# Minibinder design against an alphaproteobacterial thioesterase

The site on this thioesterase mixes nonpolar side chains with exposed backbone and acidic groups, spread over strands and loops. A binder has to cover the greasy parts without burying polar atoms that lack a partner. The starting point is a helical minibinder of 90 residues. All structures and binding effects here come from computation and may be mistaken.

Target: MSEKMVVSPLQRFADFTVSYQGMFYPMETDHMGHANVRYYSRVFNESAYFTFTTVGITPNYMRKNNRGMAAITENYEYKREILPGDLIQVRSCLINFTPKSLHVWAVMIDPCTDEICSINDQICVSLDTIKRKSVPWPKKIFENGRKMIRSRPKIQ

Starting binder: MLTAETRAALKKLLRALFRKALRLGSLRLAVEAHWAIIRLVRALFRKEPNPSPEEERERRRFMRDLRRMFRAIVREFAEKGYLPGYRRRR

A model of the two together, with the target as the first chain:
């Protein structure tokens, strides 16, 4: 019935940014022994920060310019459980880039089984950390971001 | 193509390799070794564009065994206090 995996996740997202790679440890388990929501949140947040660097939003840029990133909307889907000892990879792209915000889409894959474990998307804003309000990107970052936008992947 | 003897020998080698990577105490190295092992195994099974049902079942079994191996080793090392960045609880 559902033999739709002609193109595996690793193959489908081969040209996406590998924005996180890690091995799940027991200390982030829920009462069922599986990865808890704090694990997914931490991993996807780390993934998003790495993804920002692809357009020039680096730790150095943020530090030198008193800039930060704030997630204003986050969506999660959980498809397969993760157990201690599993390796996971997150592959990410930008699906929108506006003058003050960006939208990261990310998929968590178990590369051993080549199966999707989770999906996340986030809308993040450019923040002035002194004035504590949103600010536009510098021209170069905005231009880079606009060039890297992809259509949101559809996951069955 | 891989015989049962070759698959068994490969499993033993990969187990030793991963255990050694963990004992070196670097999480980054252990993660890289984990991924390298997965890539190697996938490459070794990637010969035919249209594998037979039996070949596909054997590939899936091997990958399942590999995942079980990683989980068992991590559990063991967590219990023994050898996991990089993990505090043993007693």

Each candidate is made from, and compared with, the best design so far, called the template. Residues belong to the binder unless marked as the target's.

Candidate 1. L27F+R89N. Leu27, on helix 2, lies against target Tyr25, while Arg89 in the tail has no steady contact. The pair is predicted to improve binding and becomes the template. Phe27 keeps the same partner and Asn89 stays free, so the broader aromatic surface is the likelier cause.

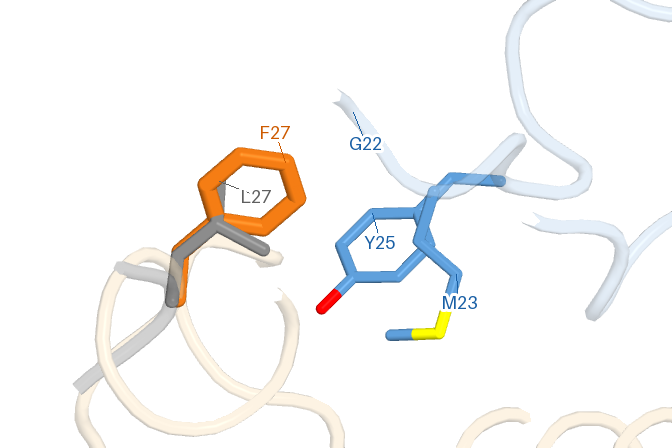
L27F beside target Gly22, Met23 and Tyr25, with old side chains gray, new ones orange and target residues blue. Here and below, any dashes link polar atoms that lie close in one sampled model; the description keeps to bonds found in a majority of the models.

Candidate 2. F27S+V31I+L83A. Phe27 and loop residue Leu83 both touch target Tyr25, and Val31 covers target Gln21 and Gly22. The modelled interface deteriorates sharply. Ile31 and Ala83 keep their partners, but Ser27 loses contact and Pro84 loses its backbone hydrogen bond to target Tyr25. Uncovering that ring probably costs the most.

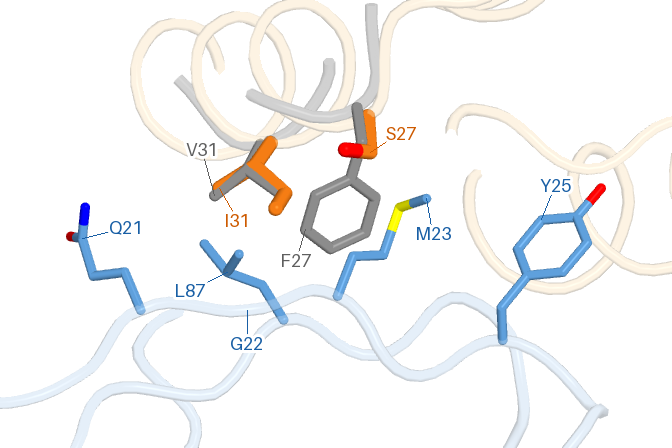
V31I and F27S with target Gln21, Gly22, Met23 and Tyr25.

Candidate 3. H34D+R67D+L83S. His34 rests on target Met23 and Leu87, Arg67 forms a salt bridge with target Asp110, and Leu83 touches target Tyr25. Predicted binding is greatly impaired, with no reliable placement of the binder. Carboxylates facing a nonpolar patch and another acid are plausible causes.

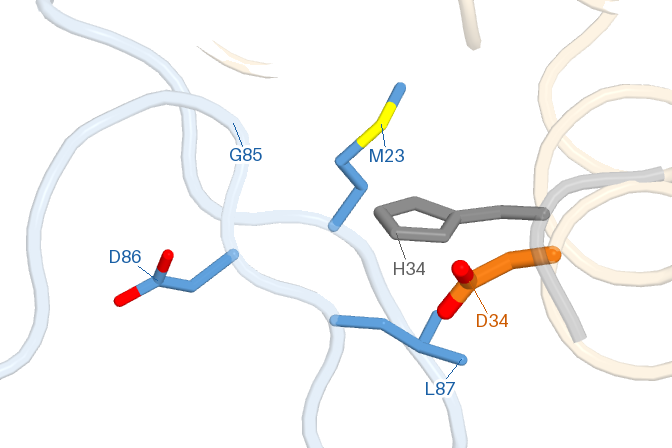
H34D overlaid on the template pose, near target Met23 and Leu87.

Candidate 4. I38L+M63I+A78Y. Ile38 contacts target Leu87, Pro111 and Cys112. On helix 3, Met63 meets target Cys112 and Ala78 meets target Pro26. The modelled interface deteriorates badly. Ile63 and Tyr78 retain their partners, but Leu38 misses target Leu87 and Arg42 loses its salt bridge to target Asp114. Side-chain shape may matter here as much as hydrophobicity.

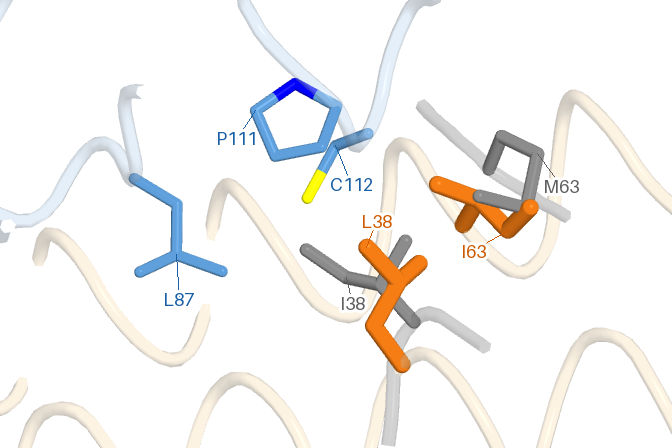
I38L and M63I with target Leu87, Pro111 and Cys112.

Candidate 5. F27L+G85F. Phe27 sits on target Tyr25, and Gly85 in the loop grazes target Met27. These substitutions are predicted to impair binding. Leu27 still reaches target Tyr25, Phe85 only brushes it, and Pro84's hydrogen bond to it disappears. The result fits a preference for phenylalanine at 27, though losing glycine may also strain the loop.

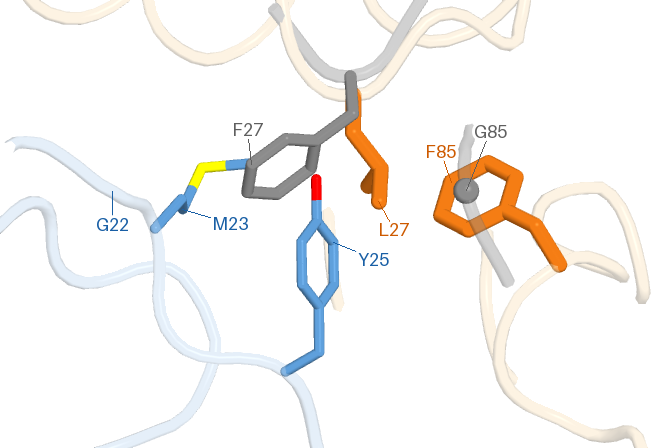
F27L and G85F near target Gly22, Met23 and Tyr25.

Candidate 6. R67W+R71Y+G85F. The helix 3 arginines pair with target Asp110 and Asp86 respectively, and Gly85 skims target Met27. The modelled interface deteriorates severely, leaving no trustworthy pose. Aromatic rings cannot replace the two salt bridges, which probably leaves both acids poorly compensated.

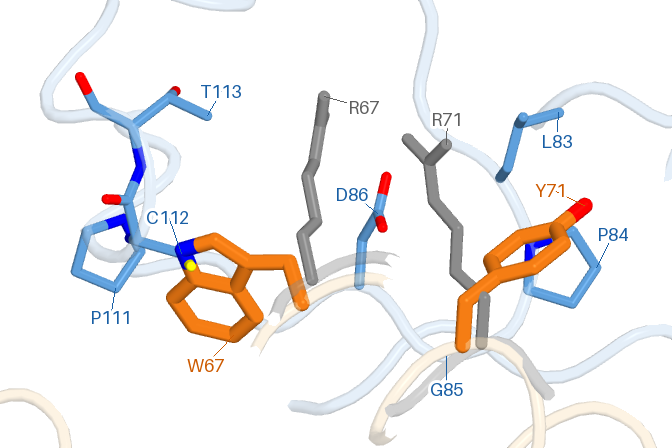
R67W and R71Y overlaid on the template pose, near target Asp86 and Cys112.

Candidate 7. R67Q+R87P+R88H. Arg67 pairs with target Asp110 and touches target Thr113, whereas the two tail arginines have no lasting contacts. The modelled interface improves, making this the template. Gln67 hydrogen-bonds to both target Asp86 and Asp110, Pro87 stays free, and His88 grazes target Arg42 and Glu46. A neutral amide linking two acids may explain the gain, though the tail changes could contribute.

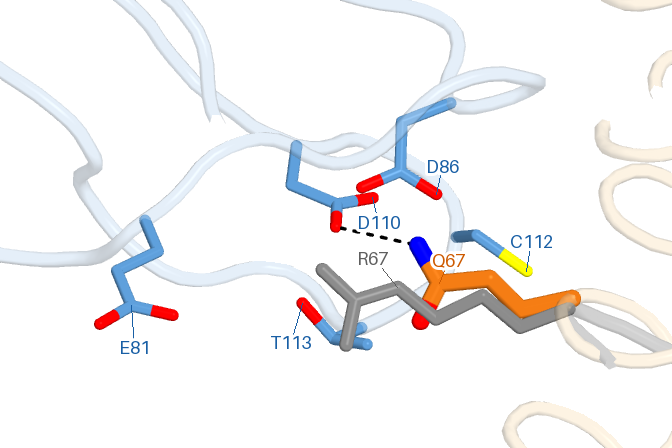
R67Q with target Asp86, Asp110, Cys112 and Thr113.

Candidate 8. R64M+Q67I+F70M. On helix 3, Arg64 has no steady partner, Gln67 bonds to target Asp86 and Asp110, and Phe70 brushes target Gly85. The set is predicted to impair binding greatly, and the binder's position becomes uncertain. Isoleucine has no side-chain donor for the acids, making position 67 the main suspect.

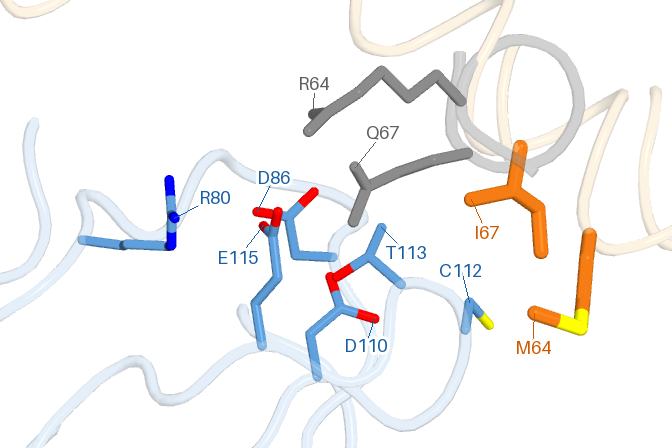
Q67I and R64M near target Asp86, Asp110 and Glu115.

Candidate 9. R71W+L83I+Y86W. Arg71 forms a salt bridge with target Asp86, Leu83 touches target Tyr25 and Met27, and Tyr86 contacts target Tyr25 and Glu28 and hydrogen-bonds to target Arg42. The modelled interface deteriorates drastically, and no convincing pose emerges. Losing both the charge pair and the tyrosine hydroxyl may be responsible.

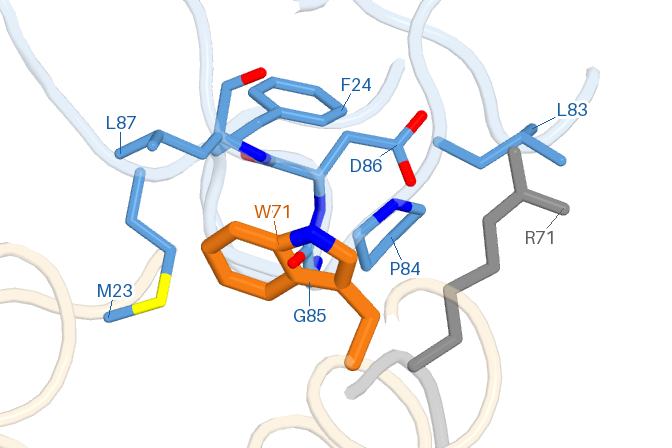
R71W overlaid on the template pose, near target Leu83, Gly85 and Asp86.

Candidate 10. V31Y+I38V+L66I. Val31 covers target Gln21 and Gly22, Ile38 spans target Leu87, Pro111 and Cys112, and Leu66 touches target Cys112. Predicted binding is heavily impaired. Tyr31 reaches target Gly22, Met23 and Leu87, while His34 loses target Met23 and Asp86. Val38 makes only glancing contact and Ile66 nothing steady. Crowding between Tyr31 and His34, or thinner packing at 38 and 66, could account for the loss.

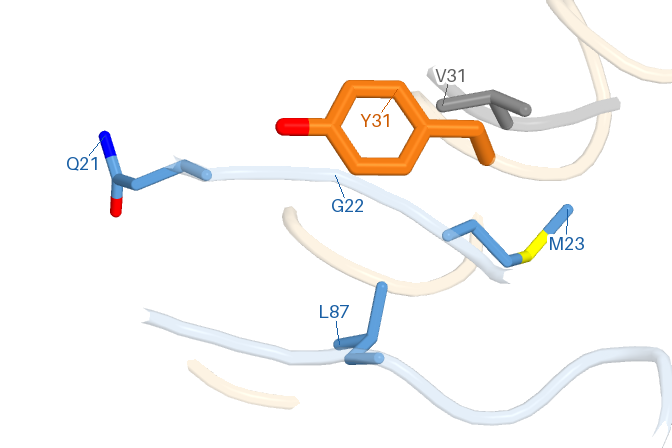
V31Y near target Gln21, Gly22, Met23 and Leu87, with the template overlaid on the new pose.

Candidate 11. P49T+R64K+N89D. Pro49, in a loop, and Arg64 have no steady contacts, and Asn89 skims target Glu28. Predicted binding is essentially unchanged, so the template stays. None of the new residues engages the target steadily, as expected of peripheral positions.

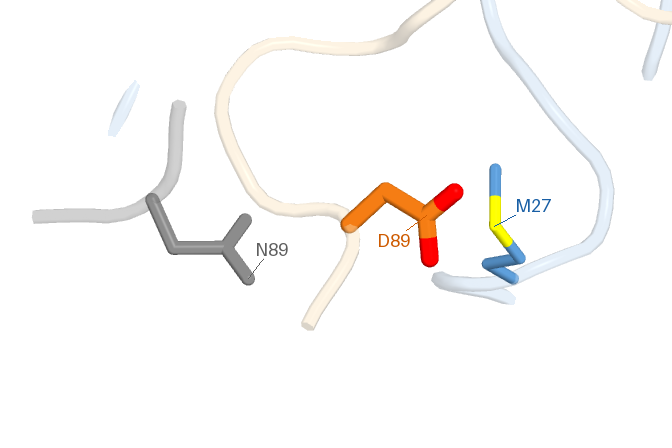
N89D and target Met27, with the template overlaid on the new pose.

Candidate 12. R42S+M63S+R71Y. Arg42 touches target Leu10 and pairs with target Asp114, Met63 lies on target Cys112, and Arg71 pairs with target Asp86. The modelled interface deteriorates steeply, with no dependable pose. Two salt bridges and a nonpolar contact are removed together, so their shares cannot be separated.

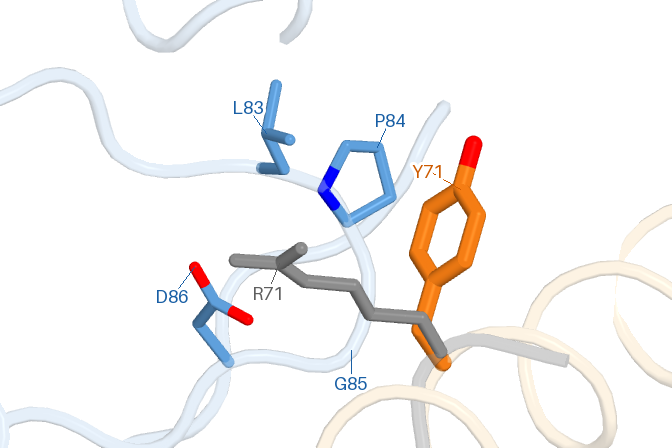
R71Y overlaid on the template pose, near target Leu83, Gly85 and Asp86.

Candidate 13. R42G+L83N+R90I. Arg42 engages target Leu10 and Asp114, Leu83 rests on target Tyr25 and Met27, and the terminal Arg90 is free. This combination is predicted to impair binding severely, and the binder cannot be placed reliably. Glycine may destabilize helix 2, and asparagine is a poor match for Leu83's greasy partners.

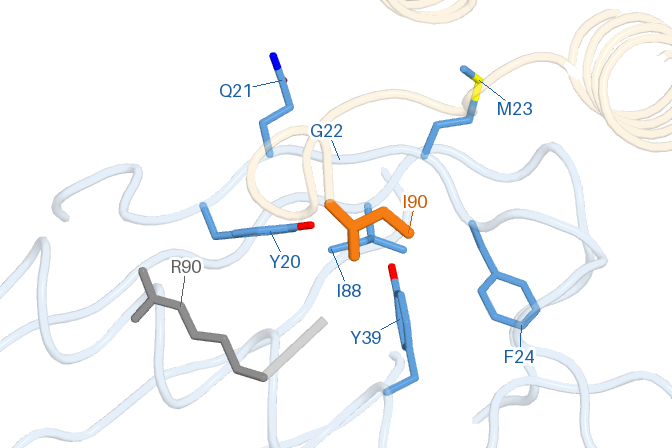
R90I overlaid on the template pose, with target Gln21, Met23 and Tyr39.

Candidate 14. H34W+P49F+M63F. His34 contacts target Met23, Asp86 and Leu87, Pro49 has no steady partner, and Met63 meets target Cys112. The modelled interface deteriorates by a wide margin. Trp34 lies on target Leu87 and Cys112 instead, Phe49 stays free, and Phe63 keeps its partner. Arg42, Leu66 and Ala78 each lose a contact, suggesting that the added bulk disturbs the fit.

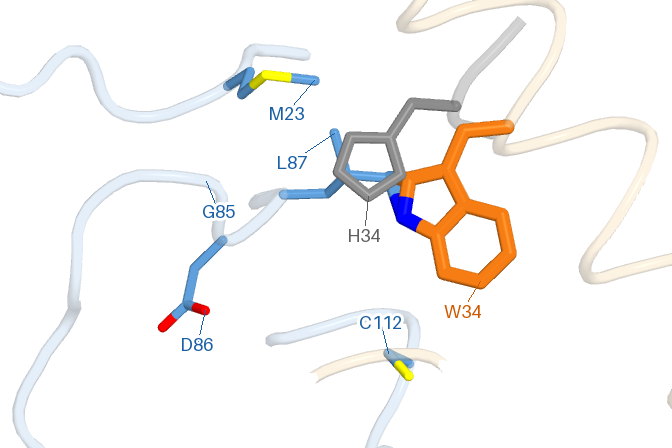
H34W with target Met23, Asp86, Leu87 and Cys112.

Candidate 15. R71M+P84V. Arg71 lies along target Leu83 and Gly85 and pairs with target Asp86, while Pro84's backbone hydrogen-bonds to target Tyr25. Binding is predicted to be greatly impaired, with no credible pose. Methionine offers a long chain without the charge, and valine may also loosen the loop.

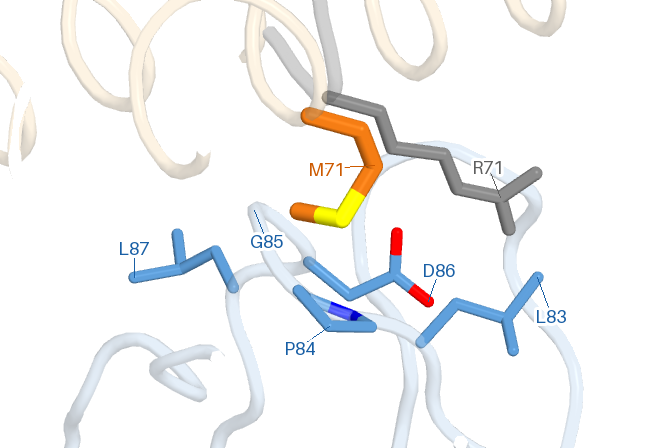
R71M overlaid on the template pose, near target Leu83, Gly85 and Asp86.

Candidate 16. H34A+R42N+H88R. His34 touches target Met23, Asp86 and Leu87, Arg42 engages target Leu10 and Asp114, and His88 grazes target Arg42 and Glu46. Predicted binding holds about level, and the template is retained. The binder shifts: Ala34 keeps only target Leu87, Asn42 and Arg88 have no steady contacts, and Trp35 gains a hydrogen bond to the backbone of target Gly22. Phe27 and Val31 now reach target Met23. This repacking may offset the lost salt bridge.

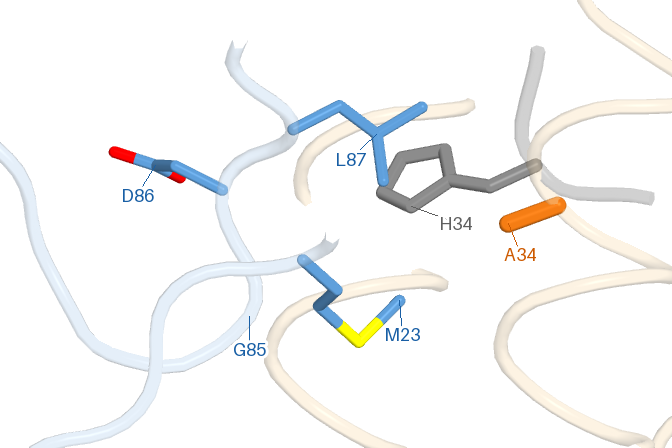
H34A with target Met23, Gly85, Asp86 and Leu87.

Candidate 17. H34L+R71V. His34 sits against target Met23, Asp86 and Leu87, and Arg71 pairs with target Asp86. The modelled interface deteriorates greatly, and the pose is unresolved. Both polar neighbours of that acid become hydrocarbon, probably a poor environment for its charge.

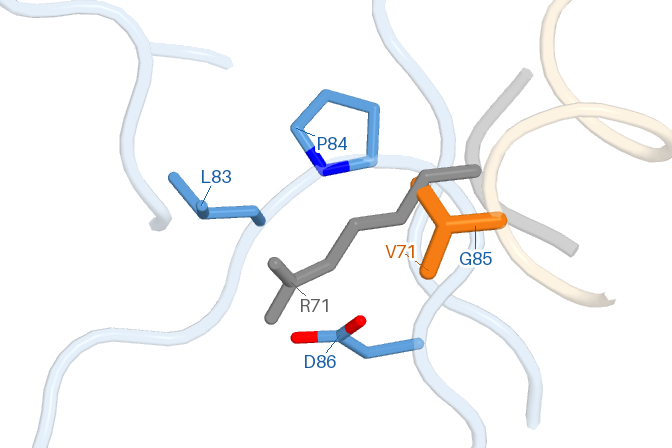
R71V overlaid on the template pose, near target Leu83, Gly85 and Asp86.

Candidate 18. L24T+V31Y+H34A. Leu24, on helix 1, has no steady contact, Val31 covers target Gln21 and Gly22, and His34 touches target Met23, Asp86 and Leu87. The set is predicted to improve binding and is carried forward. The binder shifts, and Tyr31 hydrogen-bonds to the backbone of target Gln21 while covering target Gly22 and Met23. Ala34 rests on target Leu87, Trp35 bonds to the backbone of target Gly22, and Thr24 stays free. Comparison with candidate 10 suggests that alanine makes room for tyrosine, although other substitutions also differ.

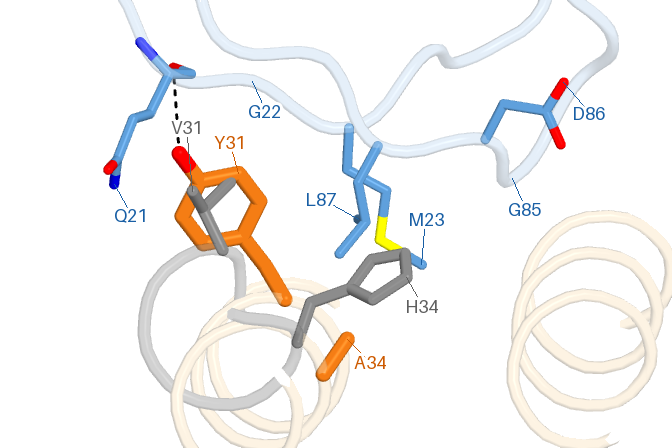
V31Y and H34A with target Gln21, Gly22, Met23 and Leu87.

Candidate 18 is the best design overall, with a confidently modelled interface and far better predicted binding than the start. It carries L24T+L27F+V31Y+H34A+R67Q+R87P+R88H+R89N.

Final binder: MLTAETRAALKKLLRALFRKALRTGSFRLAYEAAWAIIRLVRALFRKEPNPSPEEERERRRFMRDLQRMFRAIVREFAEKGYLPGYPHNR

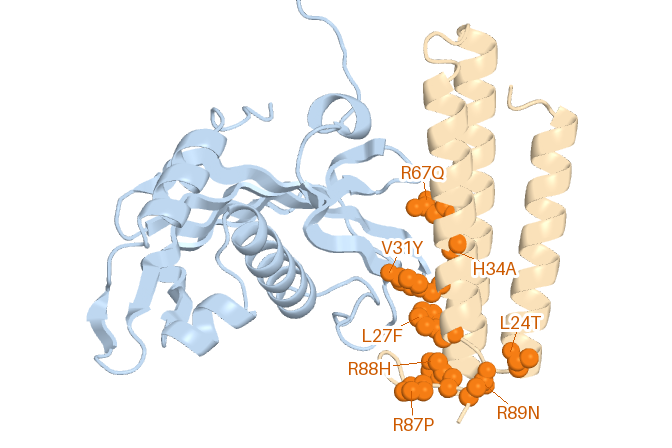
The final complex, with the target pale blue, the binder pale orange and side chains that differ from the start as orange spheres.

No substitution was tested alone, so the preferences for this target are inferred. On helix 2, the predictions favor phenylalanine at 27 over target Met23 and Tyr25, and tyrosine at 31 together with a small residue at 34. Trp35, never varied, packs and bonds along the target strand, and Ile38 covers target Leu87, Pro111 and Cys112.

On helix 3, the predictions favor hydrogen-bond donors facing the acids: glutamine at 67 for target Asp86 and Asp110, and arginine at 71 for target Asp86. Every candidate that replaces Arg71 loses a reliable pose, whereas Arg42's salt bridge appears dispensable and is absent from the final model. Met63, Phe70, Val74, Phe77 and Pro84 complete the nonpolar cover. The predictions argue against acidic or hydrophobic residues at 67, uncharged ones at 71, added bulk at 34, a small residue at 27, and replacing Ile38 or Leu83.